Changing a nanobody against a Flavobacterium DUF4468 protein

A tyrosine on a strand stood out among the mostly polar and charged residues of the binding site on the target, a DUF4468 domain-containing protein from Flavobacterium. The site ran from this strand region across one face of a helix. All structures and binding effects described here were computed, and none was measured.

Target sequence: MKNSLLLLFFLCFTTFFYAQEKVINIDPEELIIEEVTNGKIENNVFICNLFDWKIAIPKGFKVTELKTTEELQNKGYVFIKNNTPEGTVVHSKPLILIGFERNKYNYFSSSYESLKGDKKVTLEEHKDFSVQLLTNTYTKIKELKSEIKASNLKLGPRQFYKITIRLYNAKNERLVLTQEIYNTFINNHLFSASINYTNEITGMLLYYSLKKSFETN

Starting nanobody, numbered sequentially along its chain: QVQLVESGGGLVQAGDSLRLACAASGITTFPPLWGWFRQAPGKEREYIARILTFNGATYYADSVKGRYTISRDNAKNTAYLQMNSLKPEDTANYYCAASRWYSWRSSESAFDYWGQGTQVTVSS

Modelled complex:
């Protein structure tokens, strides 16, 4: 039941830290090629042969530094460990694919994690457990109010589930941030993409890039 | 398909206690959210309590706070509502609800599944 939680900790905490306005140092494009693992960028397209996956980086977005993403991942792990006393432990670290951002609140991220050695679960079971974990995590953050909803969809021929997280300022109840997490199983790996935005137009742009990346079959 | 069945309703006297149970079937994982609502004759349905299944965090409407306790047993896929110090104005049809998603808003729209209700009647 708990064996496939590790990727959600990363995606959960990137949203959390941005909602708390923690700063990500965004350097110019100087590190783009040297920091990307399991793929390369050509003509604003990230190419990952491991999953036969390509995604275009939208105009006005810059590649997120791998070091910044790793720092957020580590902060997320520490937060979950300190706030989940039932002994839910993150033992593996998802491998980062590509991230790109307009600013610290408006970004795309992607990663994968091997499921080797994990108890097999259906995508639906993974979705249901992920909603419970995210709900546990976000309801412990007193500065925020949240809505967490999941649904199923296809991107191209591939079945995904999506979790939409809307975060509101607890004092004035205004929407602060929306995160959309898209998960699927590919070749015994959990593939995960996250779209994070403060306005619907940005969300649509990021979603379009993701959707197109699975429609090239 | 998911079904919710309430039990434990009945006729009691003012000051008595009563425990309602709600059992879920047809679900492979626990819902993240259980809720209890009640509807008195001629009135709108009232959201009175909810519990998060993972961490046990609760909410209570002011009308029942301090007198009612919501709980759950994840192994039995069951939610409970302990009602103490009952008053005639607590007379209502009580509904169990569950959802596979979460909202901070206190509304019926937060819930996907509903039981058929169990009647609680409190005589003076």
């Amino acid at each position: 039941m708990k064996n496939s939680l590790l990727l959600l900790f990363f995606l959960c905490f990137t949203t959390f830290f941005y909602a708390q306005e923690k700063v990500i140092n965004i350097d110019p494009e100087e590190l783009i090629i040297e920091e990307v693992t399991n793929g390369k960028i050509e003509n604003n397209v990230f190419i990952c042969n491991l999953f036969d996956w390509k995604i275009a980086i939208p105009k006005g977005f810059k590649v997120t530094e791998l070091k910044t993403t790793e720092e957020l991942q580590n902060k997320g792990y520490v937060f979950i460990k300190n706030n989940t006393p039932e002994g839910t432990v993150v033992h593996s670290k998802p491998l980062i694919l590509i991230g790109f951002e307009r600013n610290k609140y408006n970004y795309f991220s992607s990663s994968y994690e091997s499921l080797k050695g994990d108890k097999k679960v259906t995508l639906e079971e993974h979705k249901d457990f992920s909603v419970q974990l995210l709900t546990n995590t976000y309801t412990k953050i007193k500065e925020l109010k949240s809505e967490i909803k999941a649904s199923n969809l296809k991107l191209g021929p591939r079945q995904f589930y999506k979790i939409t997280i809307r975060l509101y300022n607890a004092k004035n109840e205004r929407l602060v941030l929306t995160q959309e997490i898209y998960n699927t199983f590919i070749n015994n790996h959990l593939f995960s993409a996250s779209i994070n935005y403060t306005n619907e137009i940005t969300g649509m742009l990021l979603y379009y890039s993701l959707k197109k990346s699975f429609e090239t079959n | 398909q998911v079904q919710l069945v309430e039990s434990g309703g009945g006729l009691v006297q003012a000051g008595d206690s009563l425990r309602l149970a709600c059992a879920a079937s047809g679900i492979t994982t626990f819902p993240p959210l259980w809720g209890w609502f009640r509807q008195a004759p001629g009135k709108e349905r009232e959201y009175i309590a909810r519990i998060l299944t993972f961490n046990g965090a609760t909410y209570y409407a002011d009308s029942v706070k301090g007198r009612y306790t919501i709980s759950r047993d994840n192994a039995k896929n069951t939610a409970y509502l302990q009602m103490n110090s009952l008053k005639p104005e607590d007379t209502a049809n009580y509904y169990c609800a569950a959802s596979r998603w979460y909202s901070w808003r206190s509304s019926e729209s937060a819930f996907d599944y509903w039981g058929q209700g169990t009647q609680v009647t409190v005589s003076s």

The binder's CDR1 and CDR2 lay along the target helix. Binder T29, the F30 backbone and N55 formed hydrogen bonds with target D128, Q132 and N136, respectively, while binder L52 and F54 added packing. In CDR3, R100 reached the helix, and residues 101 to 105 followed the target strand from K149 to K145, with binder W104 meeting the tyrosine, target Y168. This design was the first running best, and each variant was made from the running best and compared with it.

The change R100A, in CDR3, was expected to reduce affinity. The arginine had formed a salt bridge with target E124, which the small, uncharged alanine could not supply. The variant could not be placed reliably on the target, so loss of that attraction was only a plausible explanation. R100 was kept.

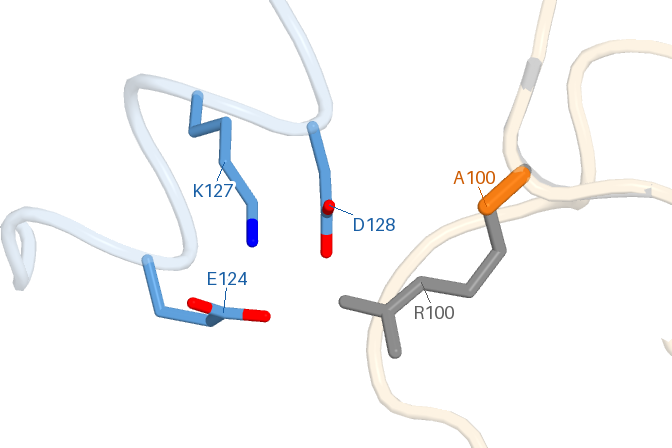
R100A is laid onto the earlier design's pose, with the old side chain in gray, the new one in orange and target E124, K127 and D128 in blue. Throughout, dashed lines are the polar contacts of just the one model drawn; a bond that most other predictions lack is treated as absent in the text.

Further along CDR3, Y102V was expected to reduce affinity greatly. The tyrosine had bridged target T135 and T139 on the helix and S146 and I148 on the strand, and its backbone had hydrogen-bonded to that of I148. No dependable binding arrangement emerged for valine, which was probably too short to span the two surfaces. The change was discarded.

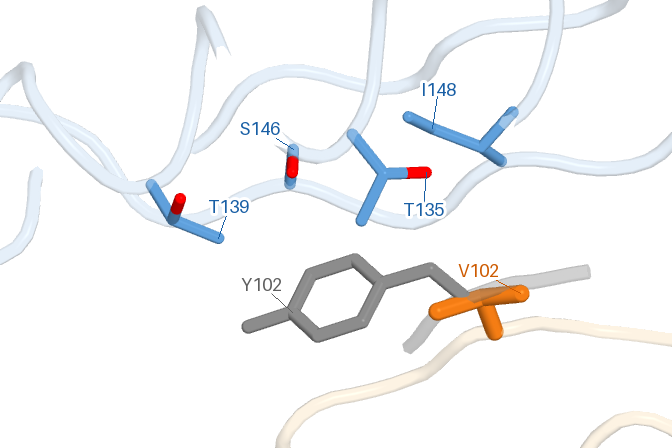
Y102V is shown with target T135, T139, S146 and I148.

For the CDR3 pair W101R+W104E, the expected effect was a large reduction in affinity. Binder W101 had rested against target K149. W104 had covered target K145, S146, Y168 and E173 while pairing with the S146 backbone. Replacing its broad ring with a negative charge near E173 may have been costly, but the variant's placement was uncertain and neither change was isolated. Both tryptophans stayed.

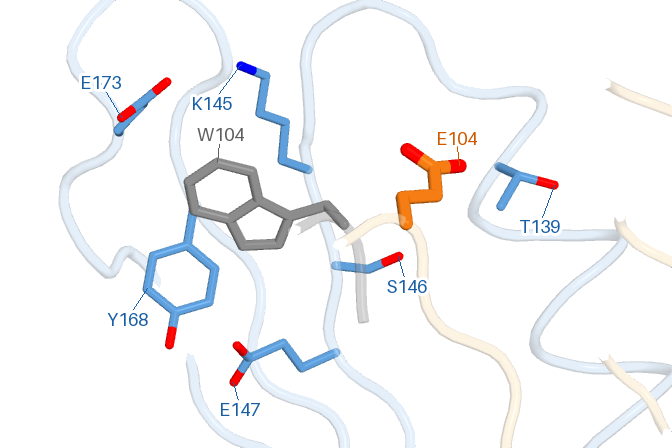
W104E is laid onto the earlier design's pose beside target K145, S146, Y168 and E173.

R100K+W101M was expected to reduce affinity. In principle, lysine preserved the charge that had paired with target E124, and methionine could lie against target K149 as tryptophan had. The modelled complex was too uncertain to show whether either did, leaving the loss unexplained. The starting design remained the running best.

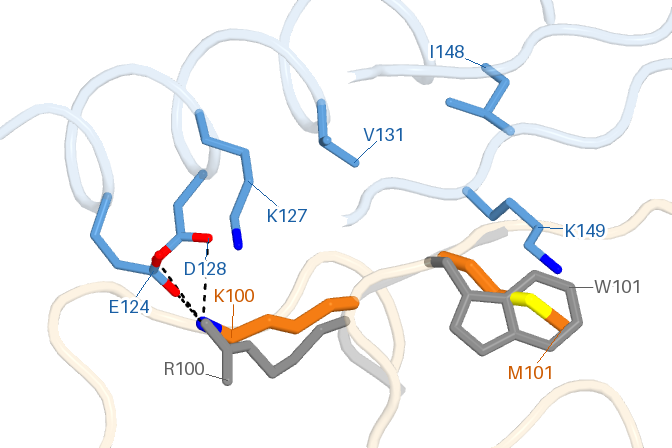
R100K+W101M is shown with target E124, D128, I148 and K149.

P31L+W101S, spanning CDR1 and CDR3, was expected to leave affinity about the same. Binder P31 had only grazed target Q132, and leucine found no consistent contact. Serine still lay against target K149, suggesting that position 101 did not need a large ring. Elsewhere, binder F54 lost contact with target F129. The pair was not carried forward.

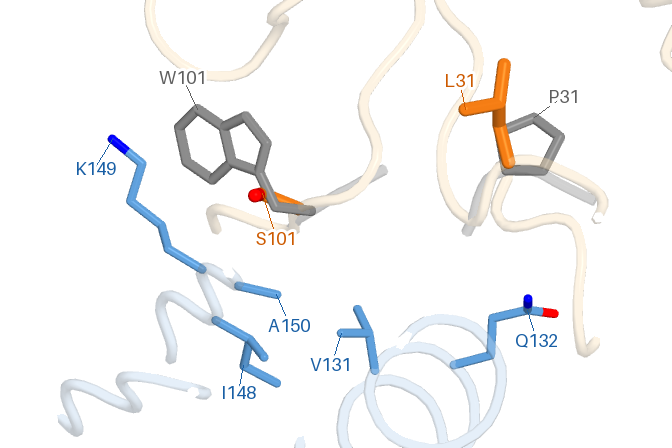
P31L+W101S is shown with target V131, Q132, I148 and K149.

In CDR1, P32V was expected to enhance affinity greatly. The proline had merely brushed target V131 and Q132, whereas valine settled against target T135. Its branched, nonpolar side chain probably suited the threonine's methyl group, and removing the proline ring may also have let the loop fit the helix better. The gain came even though binder F54 lost its contact with target F129. This variant became the running best.

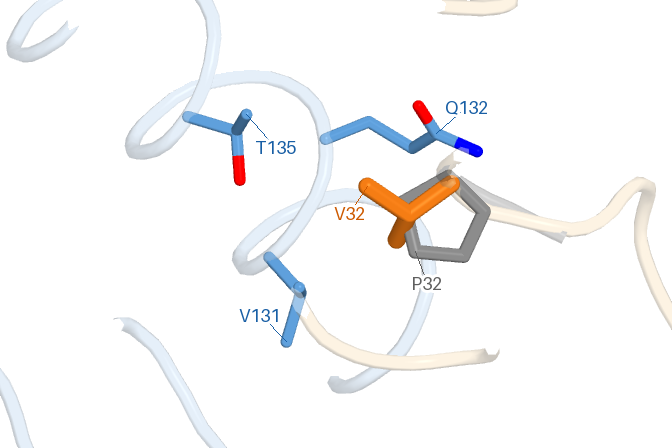
P32V is shown with target V131, Q132 and T135.

On that background, P31L+N55F was expected to reduce affinity. In the running best, the binder's P31 backbone hydrogen-bonded to target Q132, but leucine held no lasting contact. In CDR2, phenylalanine exchanged the N55 hydrogen bond to target N136 for packing against target T84, P85, T88 and N136. Binder F30, L52 and F54 also gained packing, but T29 let go of target D128 and F30 lost its bond to Q132. The added packing apparently did not repay the lost hydrogen bonds, and the pair was dropped.

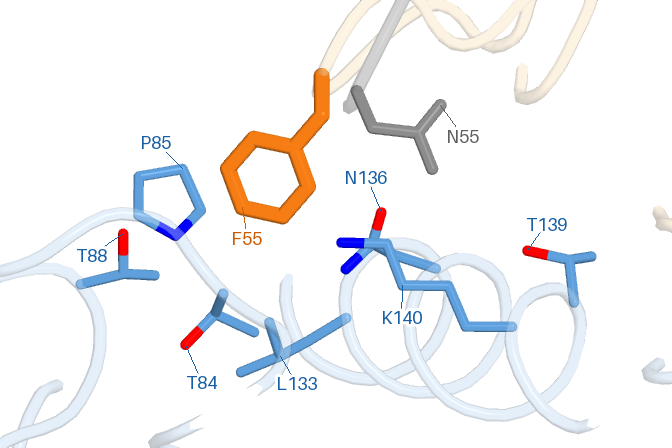
N55F is shown with target T84, P85, T88 and N136.

T53N+W104E was expected to reduce affinity sharply. Binder T53, in CDR2, had hydrogen-bonded to target Q132, and W104 had lain across the target strand and against Y168 and E173. Neither replacement could be located with confidence. W104E had again accompanied a large loss, although T53N may have contributed, and neither change was kept.

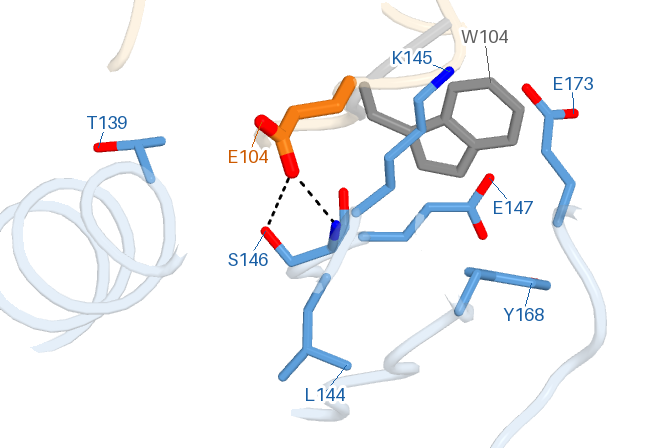
W104E is shown with target K145, S146, E147, Y168 and E173.

Made alone, P31L was expected to reduce affinity. The backbone hydrogen bond to target Q132 gave way to a glancing contact. Binder F30 and F54 also lost interactions with Q132, and V32 came away from target T135. These wider effects suggested that the proline helped to position CDR1 on the helix. P31 was retained.

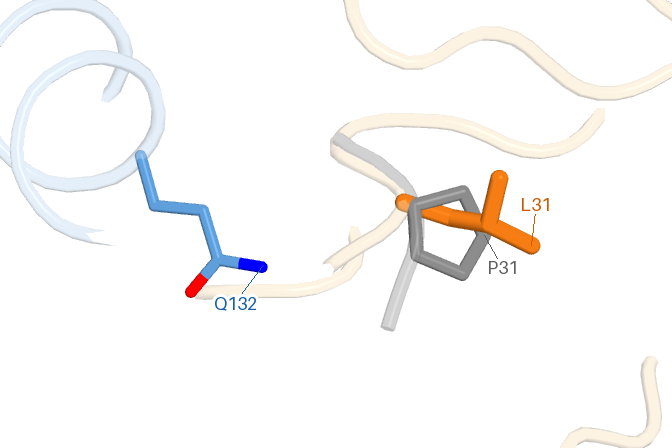
P31L is shown with target Q132.

A large reduction in affinity was expected from W104D+R105K. Lysine preserved the salt bridge to target E147. Aspartate still paired with the target S146 backbone and touched K145, but the tryptophan's wider packing, including that with Y168 and E173, disappeared. Binder S103 also lost its hold on E147. The contacts pointed toward the missing ring as the cause, although the two changes were not separated. The running best stood.

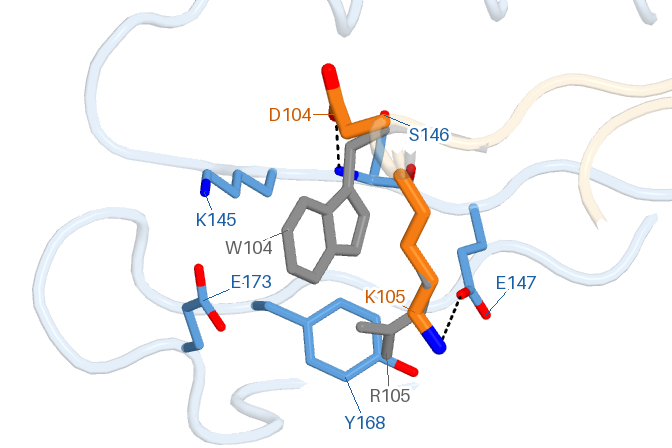
W104D+R105K is shown with target K145, S146, E147, Y168 and E173.

Y102Q was expected to reduce affinity greatly. The tyrosine had fitted against target T135, T139 and S146, with its backbone bonded to I148, and the glutamine variant gave no trustworthy placement. Glutamine offered more reach than valine and could form hydrogen bonds, so the missing feature may have been the flat aromatic surface. Y102 stayed.

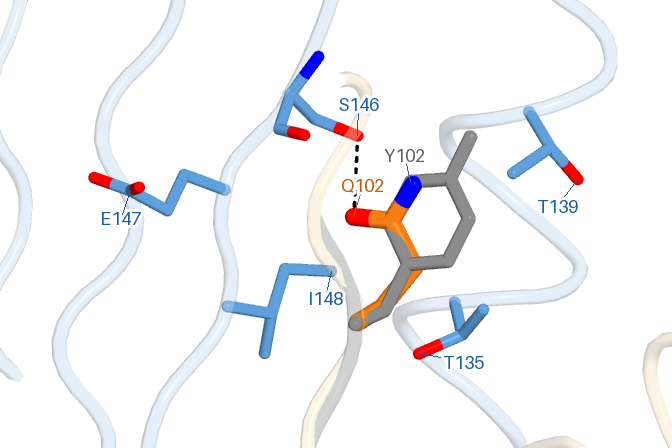
Y102Q is shown with target T135, T139, S146 and I148.

N55F by itself left the expected affinity essentially unchanged. The hydrogen bond to target N136 was replaced by packing against target T84, P85 and N136, while binder F54 shifted from target P85 to F129. The exchange appeared roughly even, which implicated P31L in the earlier loss from P31L+N55F. The change was not adopted.

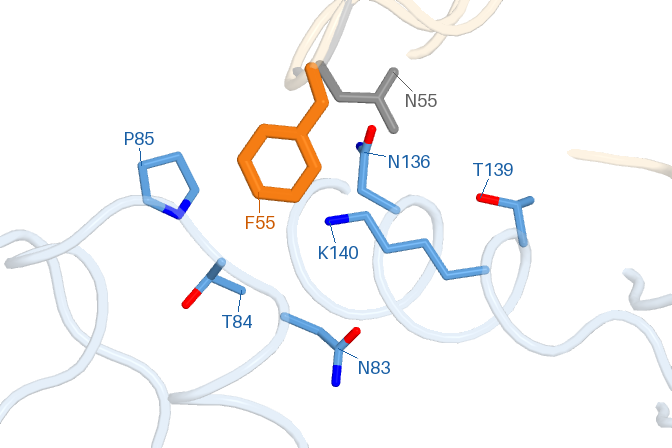
N55F is shown with target T84, P85 and N136.

With Y102R, affinity was expected to fall steeply. The prediction could not settle where arginine would sit in place of the ring that had met target T135, T139 and S146. Short nonpolar, neutral polar and long charged replacements had now all fared poorly, consistent with a preference for an aromatic ring between helix and strand. The tyrosine was again kept.

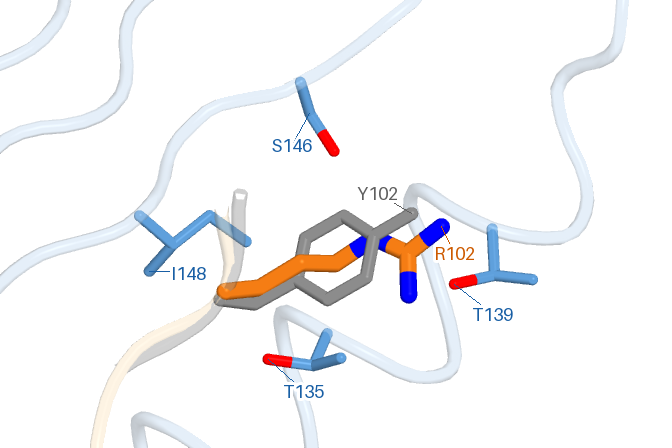
Y102R is shown with target T135, T139, S146 and I148.

T28R+W101S was expected to enhance affinity. In CDR1, T28 had hydrogen-bonded to target D128. The longer, positive arginine lay against target E124 and formed salt bridges with both E124 and D128, despite the like charge of target K127 nearby. Binder R100 gave up its bridge to E124 and its own proximity to K127, and S101 maintained the contact with target K149. Better pairing with the acidic patch was a plausible reason for the gain, but neither change was tested alone. Both joined P32V in the new running best.

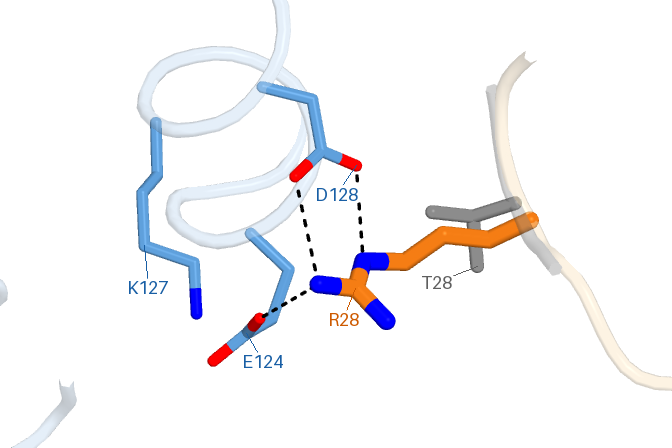
T28R is shown with target E124, K127 and D128.

S106T, in CDR3, was expected to make no appreciable difference to affinity. Neither serine nor threonine engaged the target consistently, so the extra methyl group presumably had nothing to act on. S106 was left in place.

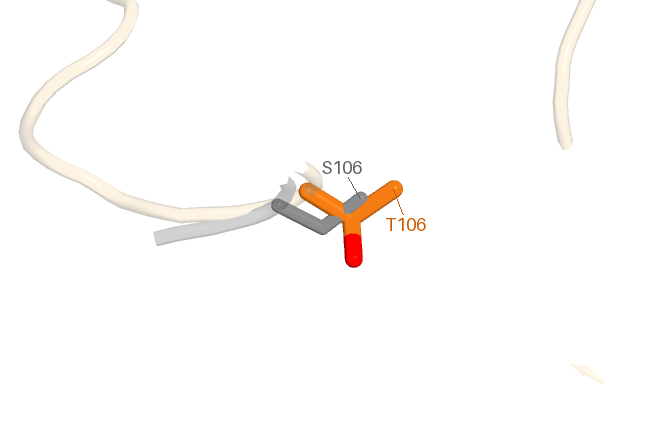
S106T is shown with no target residue close enough to be drawn.

Applied to this running best, P31L was expected to reduce affinity greatly. The backbone bond to target Q132 survived, so its loss could not be the explanation. Binder R28 instead withdrew from target E124 and K127, while R100 regained its bridge to E124 and T29 touched target E125. Since P31L had been tolerated only in a variant that still had P32, the remaining proline may have become important for loop shape once its neighbor was valine. The change was discarded.

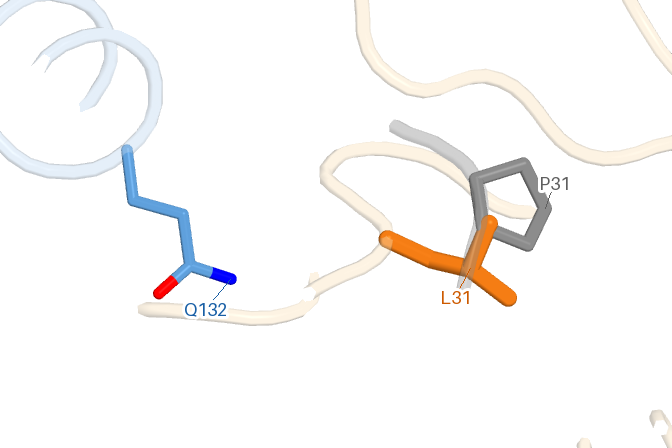
P31L is shown beside target Q132.

T29I, in CDR1, was expected to reduce affinity. Threonine had both touched and hydrogen-bonded to target D128. Isoleucine kept the packing and extended it to target F129, but had no hydroxyl for the bond. The polar interaction was probably worth more than the added nonpolar contact, and T29 was retained.

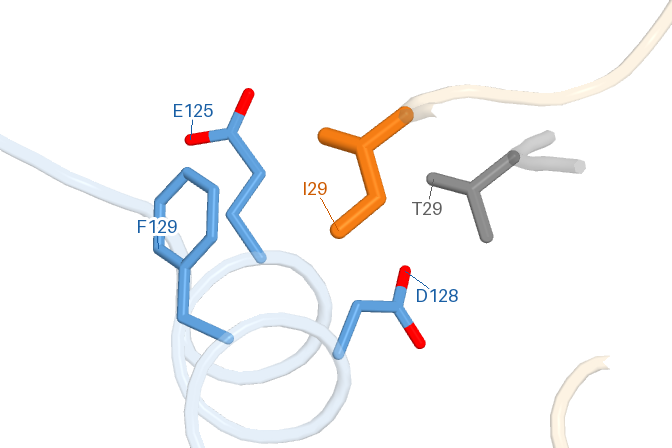
T29I is shown with target E125, D128 and F129.

The best design overall carried T28R+P32V+W101S. Together these changes were expected to enhance affinity greatly over the starting nanobody, although the interface was predicted with only moderate confidence.

Final sequence: QVQLVESGGGLVQAGDSLRLACAASGIRTFPVLWGWFRQAPGKEREYIARILTFNGATYYADSVKGRYTISRDNAKNTAYLQMNSLKPEDTANYYCAASRSYSWRSSESAFDYWGQGTQVTVSS

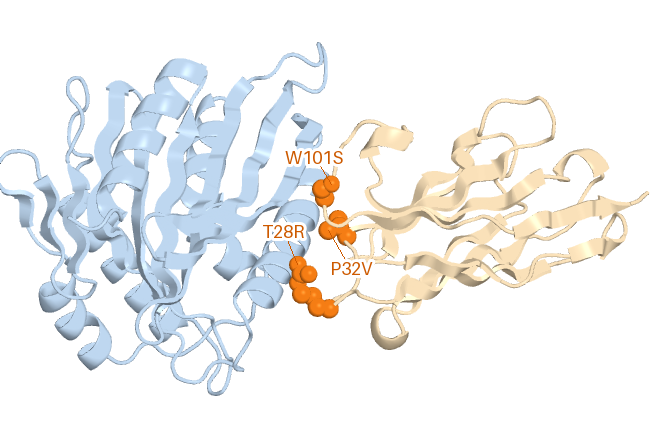
The whole final complex is shown with the target in pale blue, the binder in pale orange and the side chains of T28R+P32V+W101S as orange spheres.

The predictions favored a binder that engaged both the helix and the strand. At the target's acidic patch, they favored positive side chains, with binder R28 bridging to E124 and D128 and R100 to D128, alongside the hydroxyl of binder T29. Further along the helix, compact nonpolar V32 of the binder met target V131 and T135, while binder T53 and the F30 and P31 backbones bonded to target Q132. On the strand, they favored aromatic binder residues at Y102 and W104, paired backbone to backbone with target I148 and S146, with binder S103 and R105 holding target E147.

Binder positions 55, 101 and 106 tolerated phenylalanine, serine and threonine, respectively. The changes to avoid, on these predictions, were removing the ring at 102, putting an acidic residue at 104, cutting R100 back to alanine, trading the T29 hydroxyl for nonpolar bulk, and replacing P31 with leucine once V32 was present.